The target is a putative RNA binding domain protein from a viral metagenome.

Target sequence: MPEKKVIPMFEVASSNIKAIGYHPGSLTLRIQFKAGGTYDYVGVAPAIFSAVMNSDSQGRFFFTKIKGKYECTKREDL

Starting minibinder sequence: SNRRKREIRLARRYWKKNGGKWSPSAEPDALLEIFDLMDEKDMSFEEALKILAPRLDAESIESIKLYFEVALQRVEKQLQ

Structure prediction before any mutation:
Amino acid sequence: MPEKKVIPMFEVASSNIKAIGYHPGSLTLRIQFKAGGTYDYVGVAPAIFSAVMNSDSQGRFFFTKIKGKYECTKREDL
Amino acid sequence: SNRRKREIRLARRYWKKNGGKWSPSAEPDALLEIFDLMDEKDMSFEEALKILAPRLDAESIESIKLYFEVALQRVEKQLQ
């Protein structure tokens, strides 16, 4: 079982996303949505995390560049 | 300069609010210390990181570099 690691979460000003985090060692992007639910996306390069955090709209970036492009796991233990 | 130092102080505040309480690891406190060294001692990021590096593993150093970049970029956007 992988060791429990807390991924730092950065709150963002988005209508749909509450916070985004990233763990470079495991290439894991974590997105916490305002409607509920936290999701991990694996195999995400650090450049993608930097780009979403630097984008004008985190929600739009997620929809266009992340959704459906990476394996995704819902985190029910968070 | 005063502009640079204001950016560092704001990035530190952003990091403390968002990242500073997420782990028992040394990463959250290390980045706060780096910001303090840059502000109070006029160190570059690389100089400050060099001071802390002996206490950190390679994964933590990589993470700190990334989080520093993100925190600073978000603050720089706010100031423009």
């Amino acid at each position: 079982m992988p060791e429990k690691k807390v991924i730092p979460m950065f709150e963002v000003a988005s209508s749909n996303i509450k916070a985004i985090g990233y763990h470079p060692g495991s290439l894991t992007l974590r997105i916490q949505f305002k409607a509920g639910g936290t999701y991990d996306y694996v195999g995400v390069a650090p450049a993608i995390f930097s780009a979403v955090m630097n984008s004008d709209s985190q929600g739009r970036f997620f929809f266009t560049k992340i959704k459906g492009k990476y394996e995704c796991t819902k985190r029910e233990d968070l | 300069s005063n502009r640079r130092k204001r950016e560092i102080r704001l990035a530190r505040r952003y990091w403390k609010k968002n990242g500073g309480k997420w782990s028992p690891s040394a990463e959250p406190d290390a980045l706060l210390e780096i910001f303090d060294l840059m502000d109070e001692k006029d160190m570059s990021f690389e100089e400050a990181l060099k001071i802390l590096a002996p206490r950190l593993d390679a994964e933590s150093i990589e993470s700190i570099k990334l989080y520093f970049e993100v925190a600073l970029q978000r603050v720089e956007k706010q100031l423009q």

All structures and binding outcomes described here are computed predictions, not measurements.

Trial 1 makes Y14A in the binder's helix 1 and Y67R in its helix 4, and the pair is predicted to be harmful. Each removes an aromatic ring, leaving a methyl group or a flexible cation. Neither this variant nor the start can be placed reliably on the target, so contacts cannot explain the result. The start remains the working design.

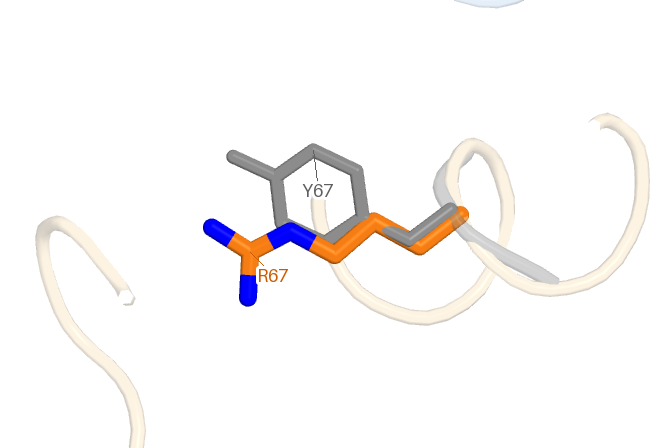
Y67R, with the old binder laid onto the new pose and no target residue near enough to draw; close-ups show old side chains in gray, new ones in orange and target residues in blue. Here and below, any dashes link polar atoms that lie close in one sampled model; the text counts only contacts that most of the models share.

Trial 2 combines S23E in a binder loop with Y67N, V70A and R74M in helix 4, giving a poorer predicted binder. The loop gains a negative charge, while the helix loses a ring, a branched side chain and a positive charge. The binding geometry is still uncertain, and the cause stays open.

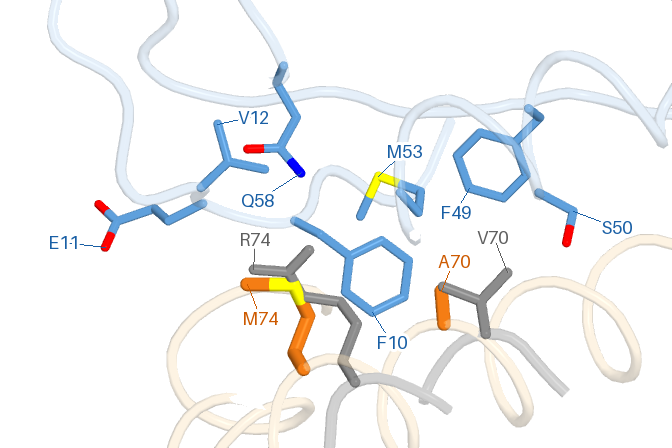
V70A and R74M, with target residues including F10, F49 and M53.

In trial 3, the loop substitution W22M joins E59Y, S63I and K77H in helix 4, and the set is predicted to be harmful. Tyrosine and isoleucine add nonpolar surface to the helix, yet no dependable binding mode emerges. The working design is unchanged.

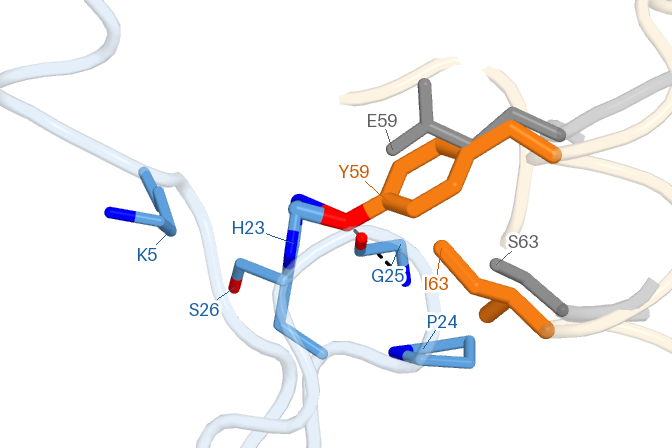
E59Y and S63I, with target K5, H23, P24, G25 and S26.

Trial 4 pairs W22M with S60D in helix 4 and yields a better predicted binder. The model now settles on a definite arrangement, although the new residues do little in it directly: M22 only grazes target V6, and D60 has no lasting partner. Exchanging a bulky indole for flexible methionine may help the loop fit, but W22M was also in trial 3, and neither substitution can be credited alone. Both enter the working design.

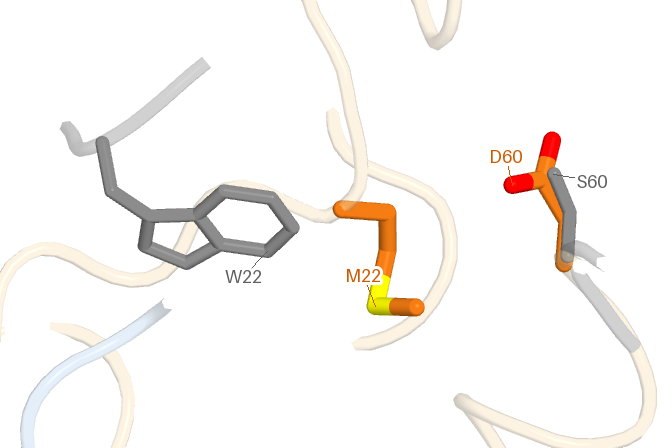
W22M and S60D, with the old binder laid onto the new pose and no target residue within drawing range.

Trial 5 introduces N18Q in helix 1, P28A in helix 2 and E59D in helix 4, which together are predicted to be harmful. In the working design, N18 lies against target M9, F10 and E11 and hydrogen bonds to the backbone of that glutamate. Binder E59 forms a salt bridge with target K5, hydrogen bonds to target H23 and rests on target G25, while P28 has no regular contact. The variant loses its defined placement. Lengthening one polar side chain and shortening another could misalign their bonds, at least in this sequence context.

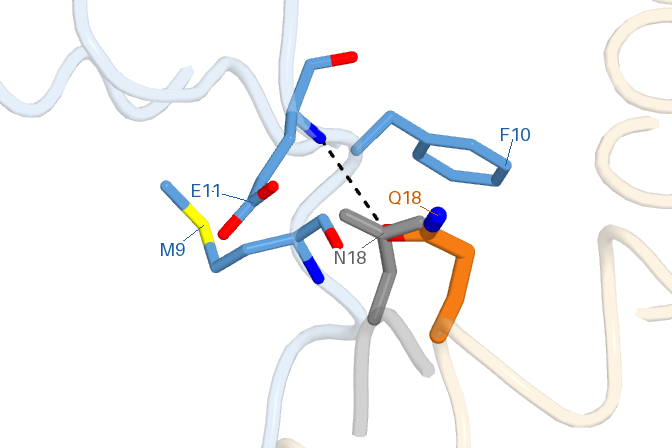
N18Q beside target M9, F10 and E11.

Trial 6 tests S23E, E59D and L72M, and the result is a poorer predicted binder. Its position on the target becomes uncertain. Neither loop residue S23 nor helix 4 residue L72 had a consistent contact, so only E59D alters a direct interaction. Aspartate keeps the charge but is one methylene shorter, and may reach target K5 and H23 less easily. Indirect effects of the other two remain possible.

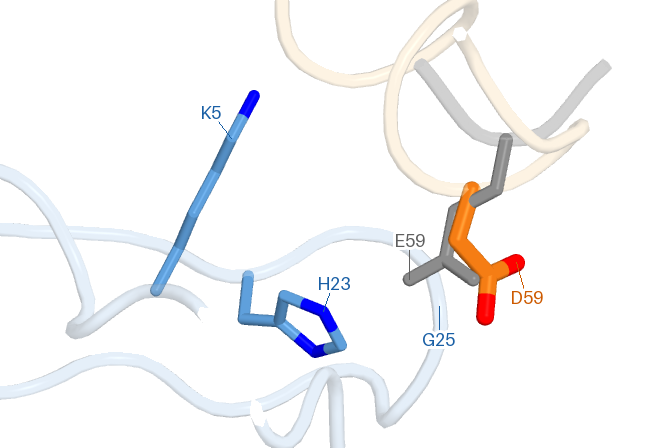
E59D with target K5, H23 and G25.

Trial 7 brings together W15Y, E59Q and A71E and is predicted to be very harmful. No reliable complex remains. In helix 1, W15 had covered target P8 and F10, a nonpolar patch well suited to its broad ring system, and tyrosine offers less surface. Glutamine at binder position 59 cannot keep the salt bridge to target K5, and A71E adds charge at a helix 4 site that had no stable contact. Any of these could contribute.

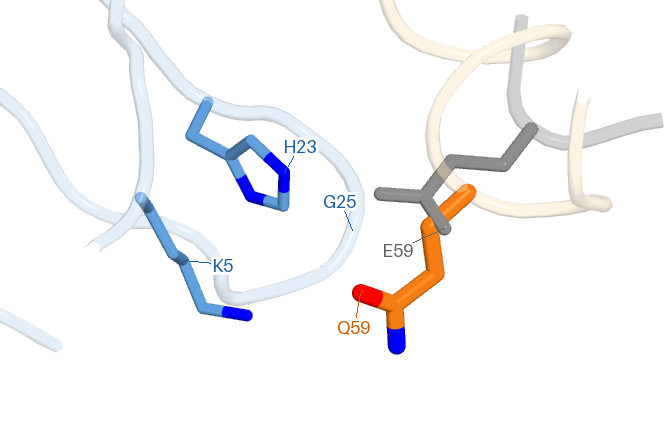
E59Q alongside target K5, H23 and G25.

With W15I, K21V and Y67M, trial 8 produces a much poorer predicted binder. Binder K21 had only brushed target V6 and P8, but W15 and Y67 both pressed against target P8 and F10, and Y67 also hydrogen bonded to the backbone of target Y22. Isoleucine and methionine are hydrophobic but supply neither a flat ring nor a hydroxyl. The variant has no clear binding mode, which suggests that nonpolar character alone is not enough here.

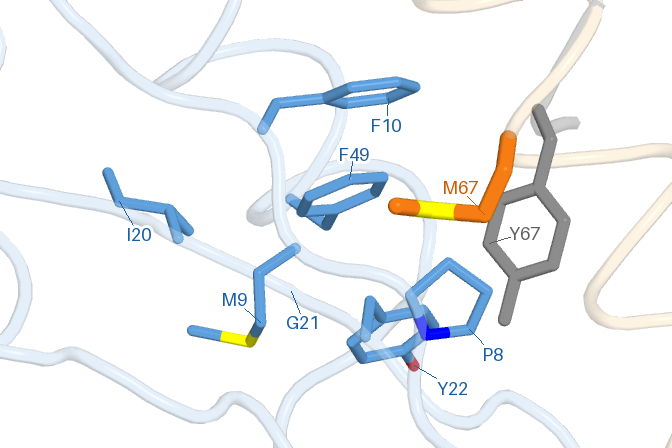
Y67M among target residues including P8, F10, Y22 and F49.

Trial 9 makes N18R, L66T, Y67D and K77Y, a combination predicted to be strongly harmful. All four original residues touched the target. Besides the contacts of N18 and Y67, L66 sat against target Y22 and F49, while K77 bonded to the backbone of target N54 and S55 and paired with target D56. The variant cannot be placed with confidence, plausibly because polar groups replace hydrophobic packing and the lysine's charge is gone. The working design is still that of trial 4.

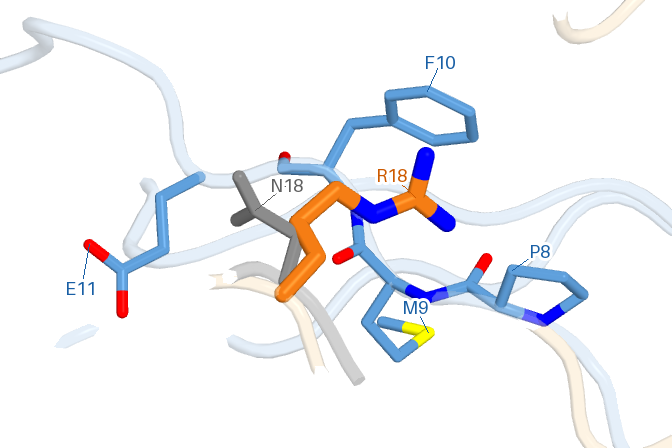
N18R with target P8, M9, F10 and E11, the variant laid onto the earlier design's pose.

Trial 10 combines N18Q and E59D with E62A and S63T in helix 4, and is predicted to be helpful. Q18 keeps the bond to the backbone of target E11, whereas D59 only skims target K5, H23 and G25. A62 now meets target P24, where E62 had no steady partner, and T63 preserves serine's contact with that proline. Elsewhere, binder Y67 gains a hydrogen bond to the backbone of target P8 and packing with target F49, while binder K17 loses a salt bridge to target E11.

Small, methyl-bearing side chains may suit the proline ring and let helix 4 settle. No substitution is isolated, but N18Q and E59D, both seen in trial 5, are evidently tolerated in this company. All four are carried forward.

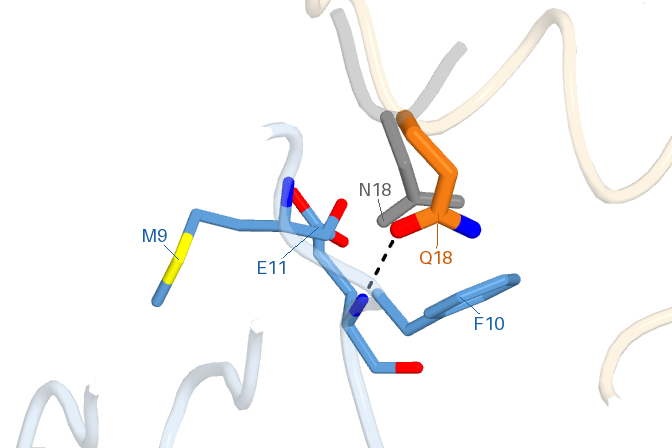
N18Q shown with target M9, F10 and E11.

Trial 11 applies Y14D, Q18E and R74L, making a far poorer predicted binder. Y14 had leaned on target F10, and aspartate gives up that contact. E18 puts a negative charge near target E11, where the glutamine amide had bonded to the backbone, so repulsion is likely. L74 still touches target M53 but lacks arginine's hydrogen bond to its backbone. A new bond from binder Q73 to target N54 apparently does not compensate.

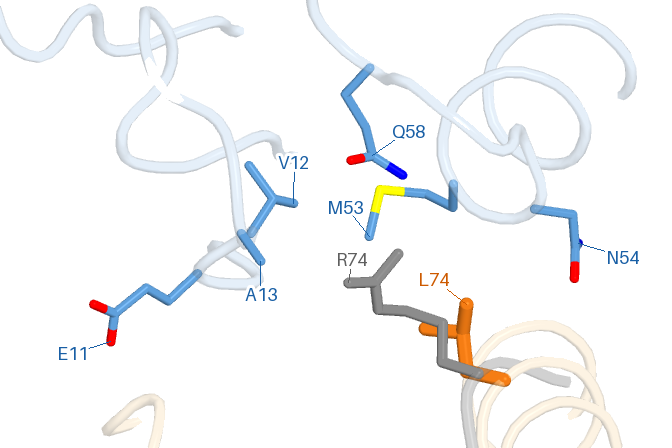
R74L with target residues including V12, M53, N54 and Q58.

In trial 12, S23E in the loop accompanies P28A and E40K in helix 2, and the set is predicted to be very helpful. A28 nestles against target P8, a contact the binder's proline did not hold. Position 23 trades packing on target K5 for a light touch on target V6, and position 40 stays out of the interface. Binder K21 also gains packing and a salt bridge with target E11.

Removing proline frees the backbone, which may let this region fit more closely. S23E and P28A each appeared earlier in poorer variants, so any benefit seems to depend on context or to have been masked there. All three join the working design.

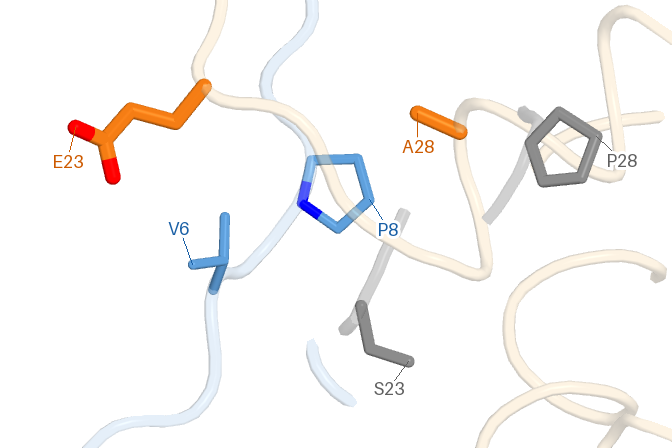
S23E and P28A with target V6 and P8, the old binder laid onto the new pose.

Trial 13 makes A11G in helix 1 and A71V in helix 4, giving a better predicted binder. A71 had scarcely reached target F10, and valine, with two more carbons, rests against the ring. Binder position 11 has no persistent contact before or after, while E23 now sits firmly on target V6. Fuller packing around the phenylalanine is a reasonable explanation, though the glycine's share cannot be separated. Both substitutions are kept.

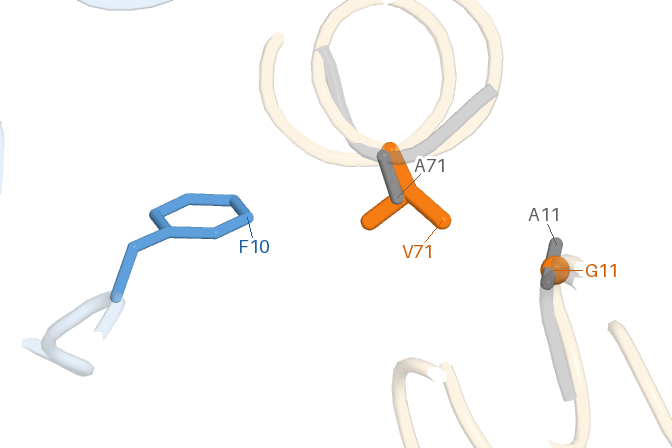
A71V and A11G, with target F10.

Trial 14 tries K17R in helix 1 and I51V in helix 3, which are predicted to be harmless but bring no gain. Both are conservative, and neither position engages the target in either form. Binder D59 gains a hydrogen bond to target H23 as E23 loses its packing on target V6. The working design stays as it is.

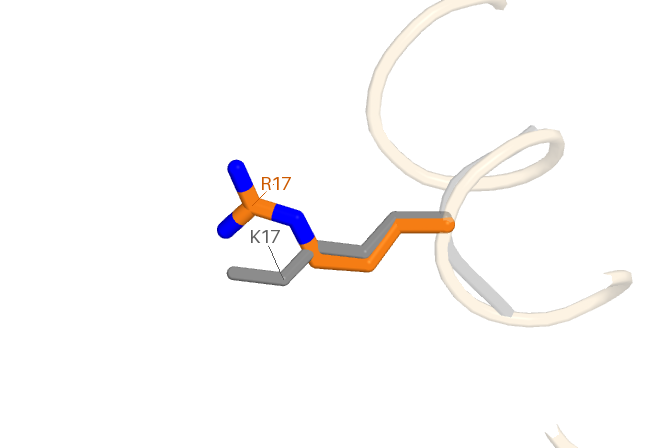
K17R, with no target residue close enough to draw.

Trial 15 combines K17R with I34V in helix 2 and D42G in a loop, and predicted binding is about the same. None of these positions holds a target contact before or after, which probably explains the tolerance. Binder R74 picks up packing against target F10 without a clear benefit, and the substitutions are not kept.

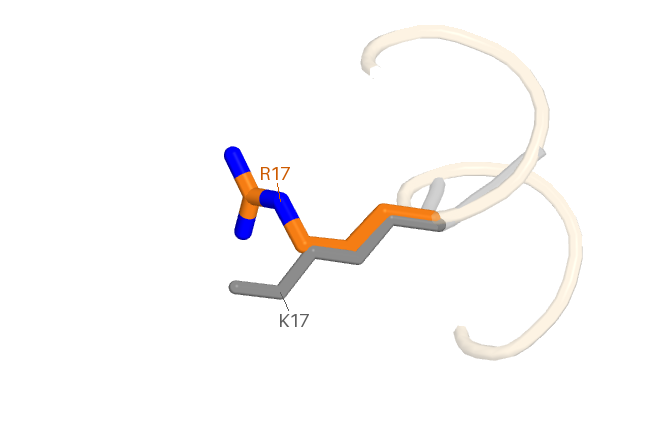
K17R in this variant, with no target residue in drawing range.

M43K in a loop and Q78M in helix 4 make up trial 16 and are predicted to be neutral. Old and new side chains alike lack a regular partner on the target. Binder D59 bonds to target H23 and binder R74 meets target F10, showing that added contacts need not improve a prediction. Neither substitution is adopted.

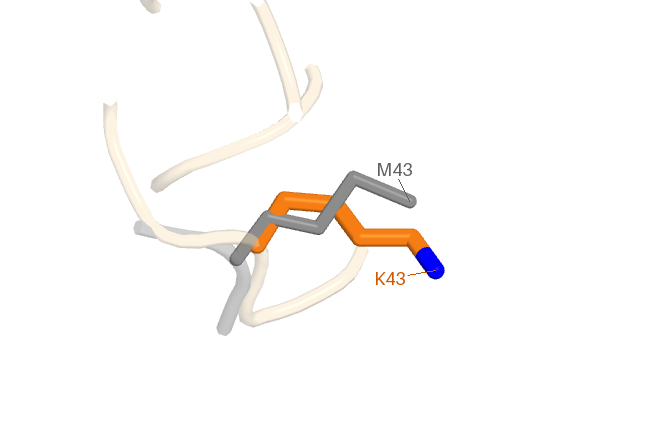
M43K, with no target residue near enough to show.

Trial 17 makes Q18E, E27R, A62L and Y67W, and is predicted to be severely harmful. The complex is no longer well defined. Q18E again swaps an amide for an acid at the position that bonded to target E11, and E27R reverses the helix 2 charge that paired with target K5. Leucine may crowd target P24 where alanine fitted. Y67 had bonded to the backbone of target P8 and Y22 while lying among target P8, F10 and F49, an arrangement that the larger tryptophan, lacking a hydroxyl, probably cannot reproduce.

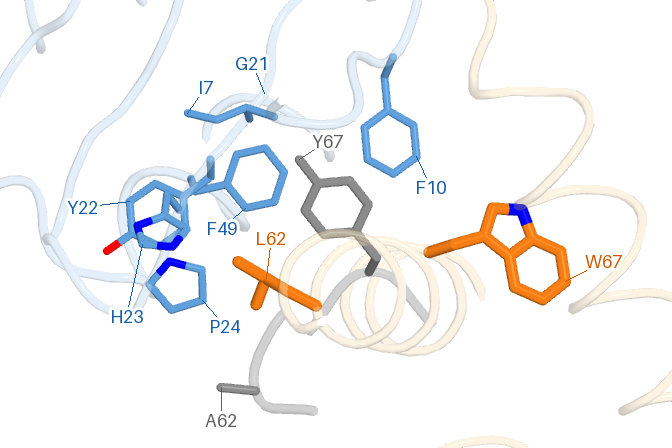
Y67W and A62L with target residues including F10, Y22, P24 and F49, the variant laid onto the earlier design's pose.

Trial 18 introduces E23N, A28L, V70K and Q73M, and the variant is a much poorer predicted binder. It has no trustworthy placement. V70 had occupied a hydrophobic patch of target F10, F49 and M53, where burying a lysine would be costly. Leucine may also be too large for the place of A28 against target P8. E23 had rested on target V6, and Q73 had only grazed target S50 and N54. V70K is a natural suspect, but it is not tested alone.

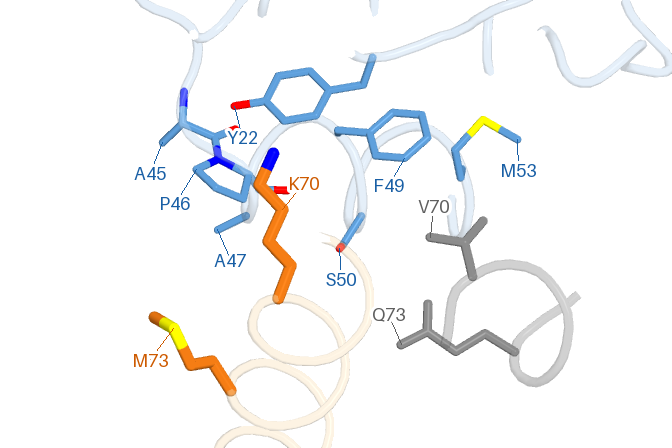
V70K and Q73M with target residues including Y22, F49, S50 and M53, the variant laid onto the earlier design's pose.

The best design overall is the working design from trial 13, a far better predicted binder than the start, with a confidently modelled interface. It carries A11G, N18Q, W22M, S23E, P28A, E40K, E59D, S60D, E62A, S63T and A71V.

Final sequence: SNRRKREIRLGRRYWKKQGGKMEPSAEADALLEIFDLMDKKDMSFEEALKILAPRLDADDIATIKLYFEVVLQRVEKQLQ

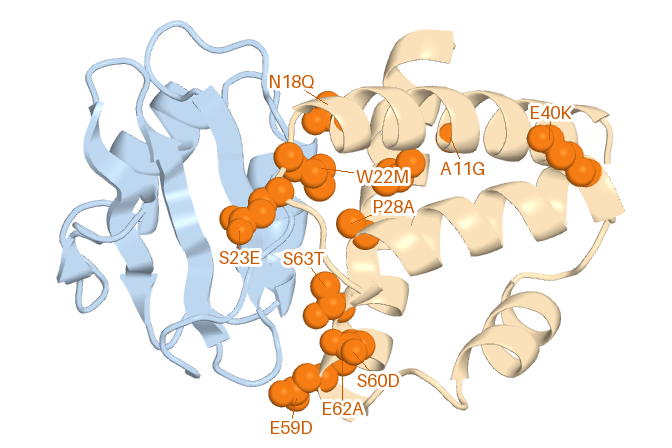
The whole final complex, with the target in pale blue, the binder in pale orange and side chains that differ from the start as orange spheres.

Against this target, the predictions favor a binder that covers the nonpolar surface of target P8, F10, Y22, F49 and M53. Binder helix 1 supplies the aromatic Y14 and W15, and helix 4 supplies the aliphatic L66, V70 and V71, along with Y67, which combines ring packing with hydrogen bonds to the target backbone. Small side chains suit the target's prolines: binder A28 at P8, and binder A62 and T63 at P24. In the binder loop, M22 adds cover for target P8, while E23 and S25 lie against target V6.

Around this core, the predictions favor hydrogen bond donors at binder Q18, R74 and K77, which reach the backbone of target E11, M53 and N54 respectively. They also favor complementary charges, with binder E27 and D60 facing target K5, binder K21 facing target E11, and binder K77 facing target D56.

Because substitutions came in groups, the cautions are inferences. The predictions disfavor shrinking the binder's aromatics at 14 and 15, replacing Y67, placing an acid at 18, reversing the charge at 27, putting charge at 70 or 71, adding bulk at 28 or 62, and removing the basic side chains at 74 and 77.